The target, a U-box domain-containing protein from Emiliania huxleyi: MAVAKRPPSVEEEEPPADFVCPITTEVMSDPVMAADGQSYERMAIERWLATKSTSPLTGEELEFTRLFPNHTLRRVIRQWQETARS

The starting design, a minibinder of 94 residues: NYMEVKERDGRIIVRMNGRELIFPYEIKDGLVTLQFIENGEIKYEAIGKSAEEVAPQLFAFFAKLVKNSREFRDAREANREVLEILEEKVKEAQ

The site is built largely from loops. The target's Val20, Pro22, Ile23, Trp48, Pro56 and Leu57 offer a nonpolar surface, accompanied by polar Thr25 and Gln38, acidic Glu11, Glu14 and Glu26, and basic Lys52. The binder meets it with two helices, the first bearing Glu53, Pro56, Gln57 and Phe59, and the second Ser69, Phe72 and Arg76. All structures and outcomes described here are computed rather than measured.

Round 1 makes the change Q57R, lengthening and charging a first-helix glutamine that rests against the target's Leu57. In prediction, the mutant looks like a step backward from the starting design. It has no reliable pose, so poor accommodation of the larger, charged group is only a possible reason.

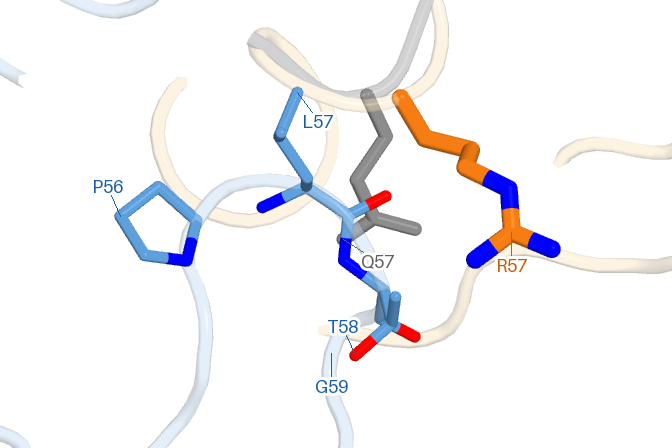
Q57R laid onto the earlier pose, with the old side chain gray, the new one orange, and target residues Pro56, Leu57, Thr58 and Gly59 blue. Throughout, dashed lines are the polar contacts of just the one model drawn; a bond that most other predictions lack is treated as absent in the text.

Round 2 makes A60G, removing a first-helix methyl group that only grazes the target's Leu57. The change is predicted to strengthen binding, and it is carried forward. Gly60 also makes little contact, but the binder's Gln57 now reaches target Thr58, and its Arg76 trades packing on target Thr25 for Glu14. Glycine usually costs helix stability, but here its small size may let the helix settle differently against the loop.

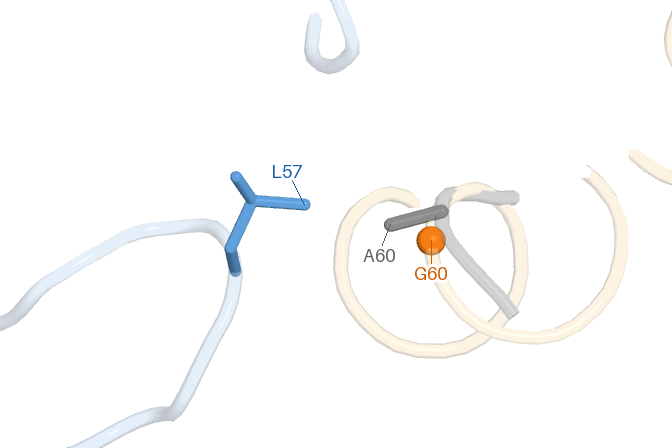
A60G beside the target's Leu57.

Round 3 combines F59L and F72K. The binder's Phe59 lies on target Val20, Pro22 and Thr25, and its Phe72 on target Glu14, Ala17 and Val20. Computationally, the variant binds far less favorably than the best design so far. It cannot be placed with confidence. Losing both rings around Val20 plausibly dismantles a hydrophobic core, although the two effects cannot be separated.

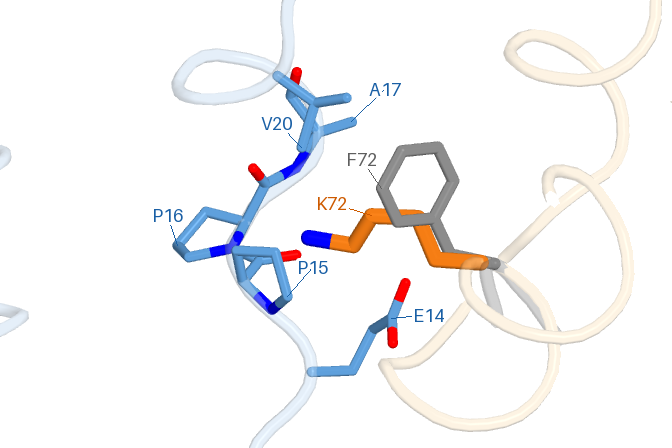
F72K laid onto the earlier pose, near target Glu14, Ala17 and Val20.

Round 4 tries F72R alone, replacing the ring that covers target Glu14, Ala17 and Val20. The predicted result is a setback, with no dependable pose. Arginine could in principle pair with Glu14, but that prospect apparently does not repay the loss of nonpolar packing.

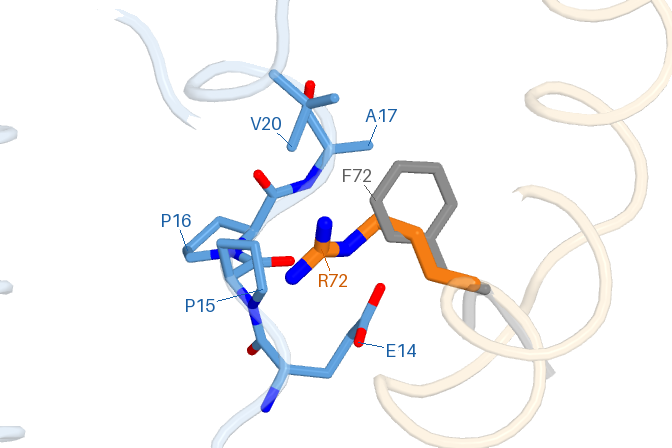
F72R laid onto the earlier pose, with target Glu14, Pro15, Pro16, Ala17 and Val20.

Round 5 applies F59R to the ring seated on target Val20, Pro22 and Thr25. Binding is expected to be far weaker, and the arrangement of the complex is uncertain. Burying a charge on this mostly nonpolar patch would probably strip it of water without supplying a partner.

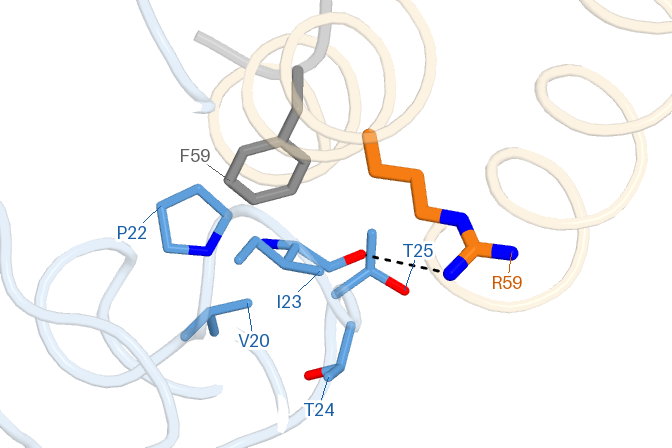
F59R among target Val20, Pro22, Ile23 and Thr25.

Round 6 pairs E53Y with R80Y. The binder's Glu53 lies against target Trp48 and Lys52, while Arg80, on its second helix, hydrogen-bonds to target Thr25. The computed binding compares very unfavorably with that of the best design so far. No clear pose emerges. Either rigid ring may fit poorly where a flexible, charged side chain stood.

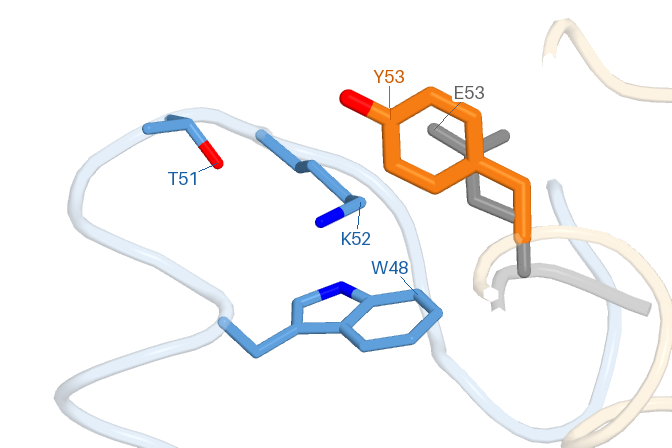
E53Y laid onto the earlier pose, near target Trp48, Thr51 and Lys52.

Round 7 joins E53Q and Q57L. Glu53 of the binder touches target Trp48 and Lys52. Its Gln57 rests on target Leu57 and Thr58 and shares a backbone hydrogen bond with target Pro56. The prediction is a large step backward, without a trustworthy pose. The missing charge near Lys52, the missing amide beside the loop, or both could be responsible.

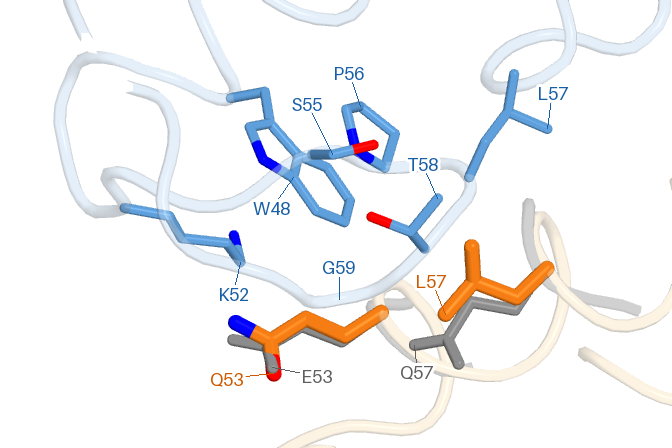
Q57L and E53Q laid onto the earlier pose, with target Trp48, Lys52 and Ser55 through Gly59.

Round 8 introduces A63R at a first-helix alanine that has no steady contact with the target. The change is predicted to make binding much stronger, and it is carried forward with A60G. Arg63 lies against target Ala17 and hydrogen-bonds to target Gln38. The likely advantage is reach: a long side chain with a polar tip extends the interface to surface that alanine leaves unused.

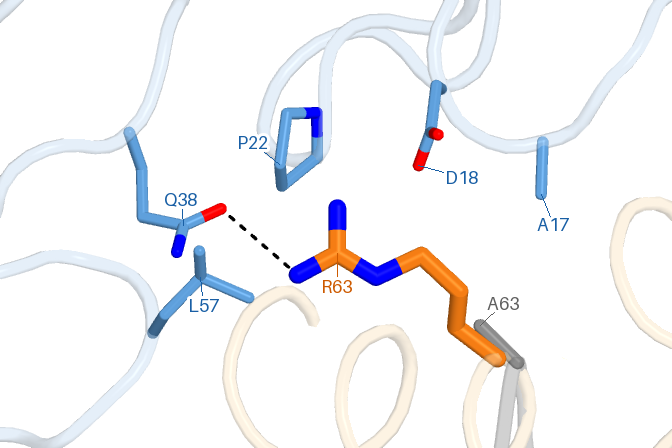
A63R with target Ala17, Asp18, Pro22, Gln38 and Leu57.

Round 9 makes R76N in the second helix. Here the arginine covers target Val20, hydrogen-bonds to the backbone of Thr25 and forms a salt bridge with Glu26. Computationally, the variant binds far less favorably. Asn76 scarcely reaches target Thr25 and the pose shifts, suggesting that arginine's length and charge help hold the binder in register.

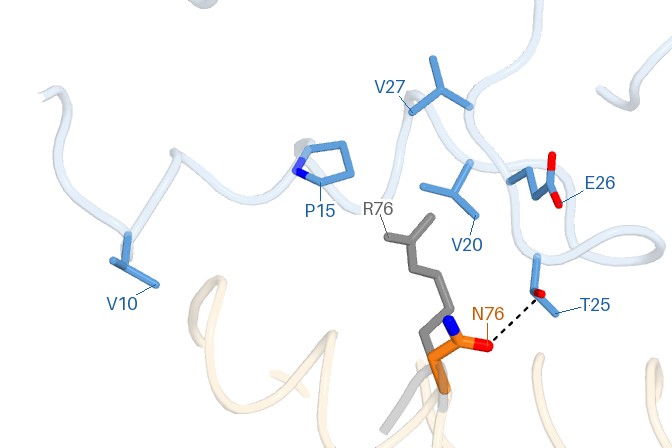
R76N near target Val20, Thr25 and Glu26.

Round 10 tests E53S, shortening the side chain that meets target Trp48 and Lys52. In prediction, this is a major setback. Ser53 only brushes those residues. Glutamate probably supplies both methylene groups to lie against the indole ring and a favorable charge near the lysine.

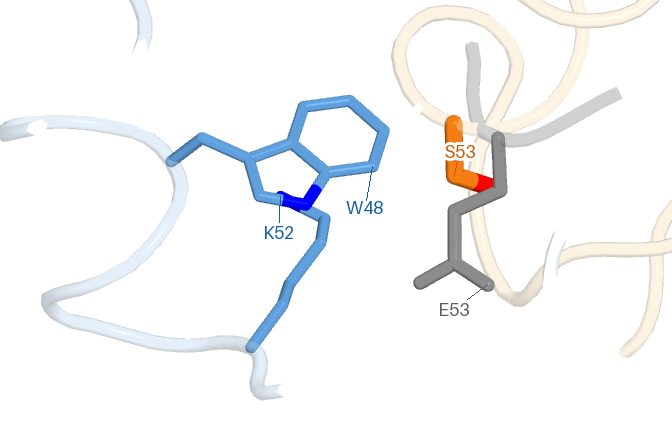
E53S beside target Trp48 and Lys52.

Round 11 makes Q57H, where the binder's glutamine touches target Thr58 and bonds backbone to backbone with target Pro56. Predicted binding falls sharply. His57 nevertheless keeps these contacts, packs against target Leu57 and hydrogen-bonds to its backbone, while the binder's Pro56 gains target Ile23. On the other helix, Arg80 loses its hydrogen bonds to target Thr25. A local gain may thus disturb the fit elsewhere, though the contacts do not fully explain so large a loss.

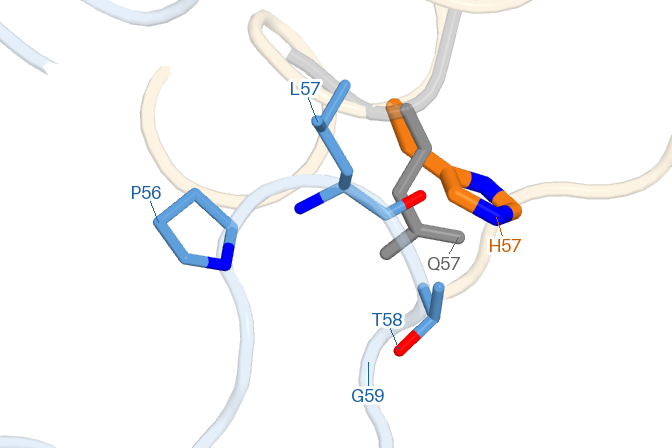
Q57H with target Pro56, Leu57, Thr58 and Gly59.

Round 12 combines P56V and R73Y. The binder's Pro56 nestles among target Pro22, Trp48 and Pro56. Its Arg73, in the second helix, touches target Glu14 and hydrogen-bonds to the backbone of Glu11. The modelled binding is much less favorable, and no pose is secure. Proline's compact ring may suit its niche, and arginine the acidic stretch, but neither change is tested alone.

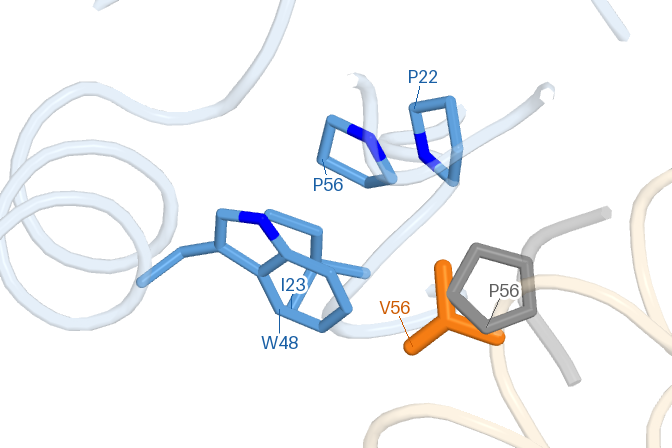
P56V among the target's Pro22, Ile23, Trp48 and Pro56.

Round 13 tries Q57I at the glutamine beside target Pro56 and Thr58. The mutant is predicted to be a long step backward, and it cannot be reliably positioned. Since arginine and histidine also fall short, this loop seems to prefer glutamine's slender, neutral, polar side chain.

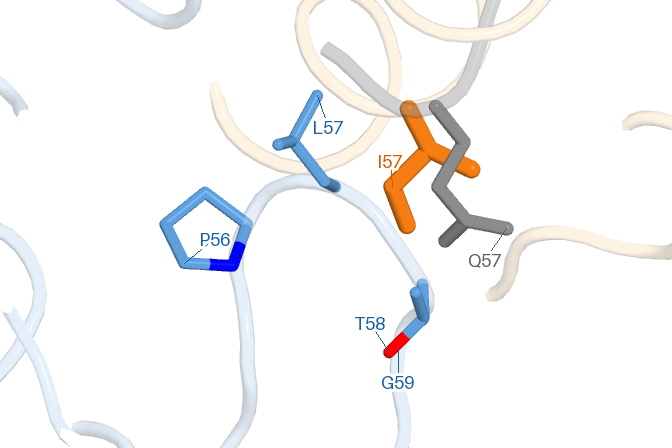
Q57I next to target Pro56 through Gly59.

Round 14 makes R63K, exchanging the arginine that contacts target Ala17 and Gln38 for another base. Binding is expected to weaken. Lys63 still touches Ala17 but loses the hydrogen bond to Gln38, which suggests that the reach and geometry of the guanidinium group matter beyond its charge.

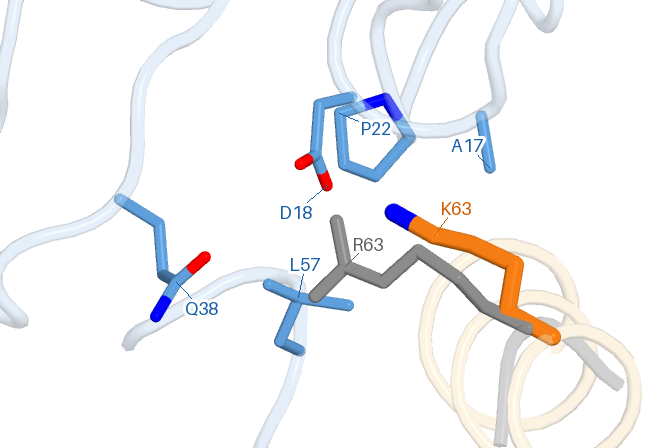
R63K near target Ala17, Asp18 and Gln38.

Round 15 reverses a charge with R70E, at a second-helix position lacking any steady target contact. Computationally, the variant binds comparably to the best design so far, and the change is not kept. Glu70 is equally unengaged, which probably explains the indifference.

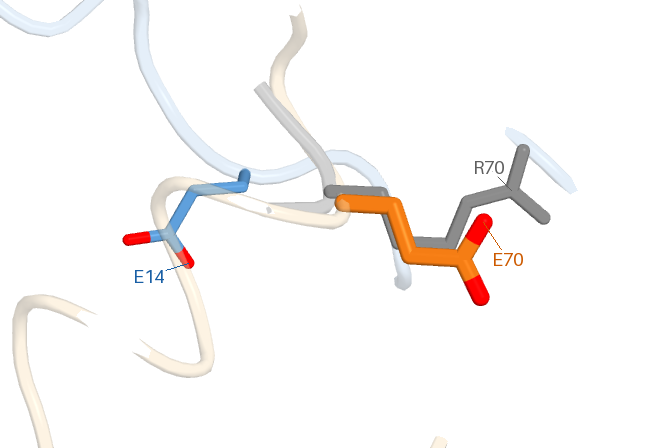
R70E with the target's Glu14.

Round 16 pairs Y44F with S69K. Tyr44 sits in a binder strand with no lasting target contact, and Ser69 touches target Glu14. The mutant looks like an improvement in predicted binding, and both changes are carried forward. Phe44 remains out of contact, whereas Lys69 lies along target Glu11, Glu14 and Pro16 and hydrogen-bonds to the backbones of those glutamates. A long, basic donor plausibly suits this acidic stretch, but no variant separates its effect from that of Y44F.

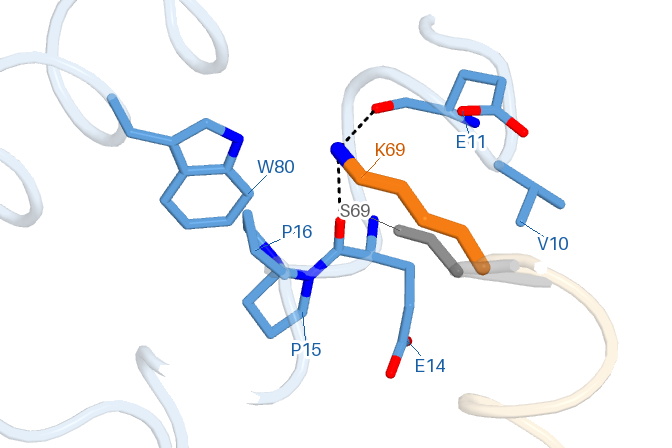
S69K near target Glu11, Glu14 and Pro16.

Round 17 combines E53Q and F59M, altering the glutamate on target Trp48 and Lys52 and the ring on target Val20, Pro22 and Thr25. Predicted affinity drops steeply, and no convincing pose results. Glutamine preserves size without charge, and methionine preserves hydrophobicity without a flat face. Either difference could matter.

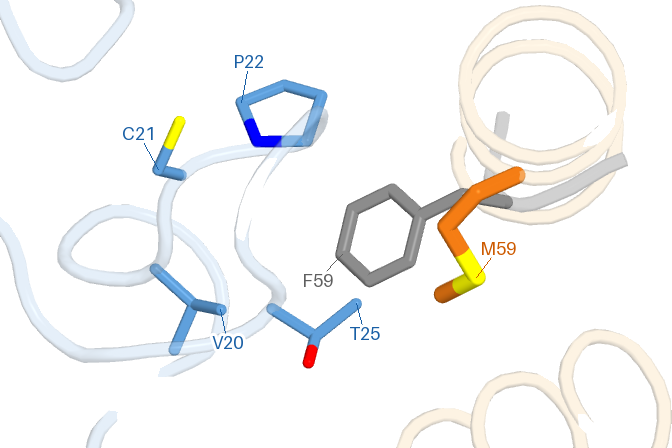
F59M with target Val20, Cys21, Pro22 and Thr25.

Round 18 makes L31K and F72L. Leu31, in a binder strand, has no steady target contact, while Phe72 covers target Glu14, Ala17 and Val20. The computed binding is far less favorable. Lys31 stays unengaged, and Leu72 meets only target Pro15. The binder's Pro56 and Gln57 gain target Pro22 and Leu57, respectively, but its Arg63 loses the bond to target Gln38, and its Lys69 loses target Pro16 and the bond to the Glu14 backbone. The smaller Leu72 may unseat its neighbors, although an effect of Lys31 on the fold cannot be excluded.

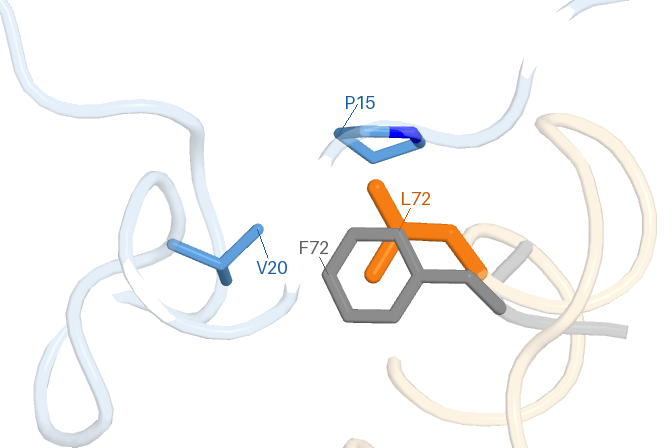
F72L near target Pro15 and Val20, with the old binder laid onto the new pose.

Round 19 joins K69E and R80K. The binder's Lys69 engages target Glu11, Glu14 and Pro16. Its Arg80 rests on target Thr25, hydrogen-bonds to that residue's side chain and backbone, and pairs with Glu26. In prediction, the mutant is a large step backward. Glu69 retains only Pro16, while Lys80 keeps the packing and salt bridge but no hydrogen bonds to Thr25. Repulsion from the target's glutamates and the loss of donors may both contribute.

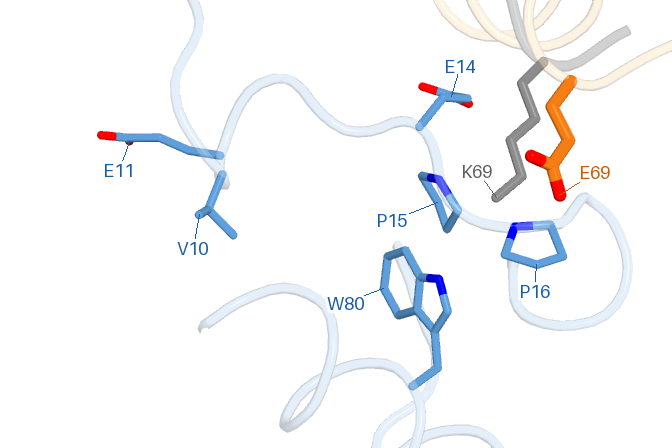
K69E near target Glu11, Glu14, Pro15 and Pro16.

The best design overall carries Y44F, A60G, A63R and S69K, has a confidently modelled interface, and is predicted to bind far better than the start: NYMEVKERDGRIIVRMNGRELIFPYEIKDGLVTLQFIENGEIKFEAIGKSAEEVAPQLFGFFRKLVKNKREFRDAREANREVLEILEEKVKEAQ

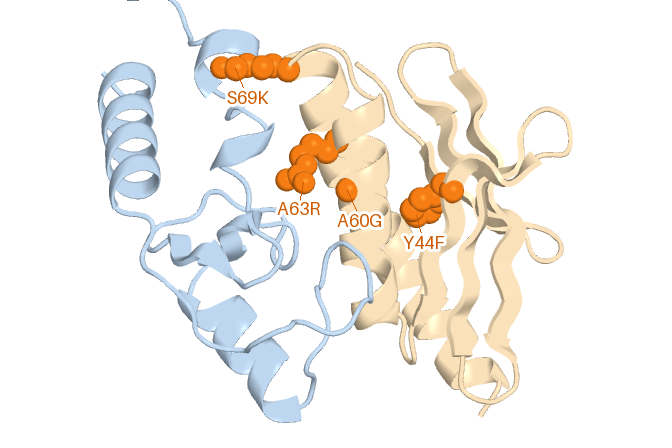
The final complex, with the target pale blue, the binder pale orange, and side chains that differ from the start as orange spheres.

Against this target, the predictions favor an aromatic center bordered by long polar side chains. The binder's Phe59 and Phe72 cover the surface around target Val20. On the first helix, the preferred residues are Glu53 against target Trp48 and Lys52, a compact Pro56 against target Trp48 and Pro56, Gln57 beside target Thr58, glycine at 60, and an arginine at 63 that reaches target Gln38. On the second, basic Lys69, Arg73, Arg76 and Arg80 meet the target's glutamates and the backbone nearby, though the evidence for positions 56, 69, 73 and 80 comes only from paired changes.

The predictions disfavor charge in place of either central ring, short side chains at 53 or 76, lysine at 63, and every replacement tried at 57. Positive charge appears useful where the side chain can reach a specific partner, and makes little difference at position 70, where it has none.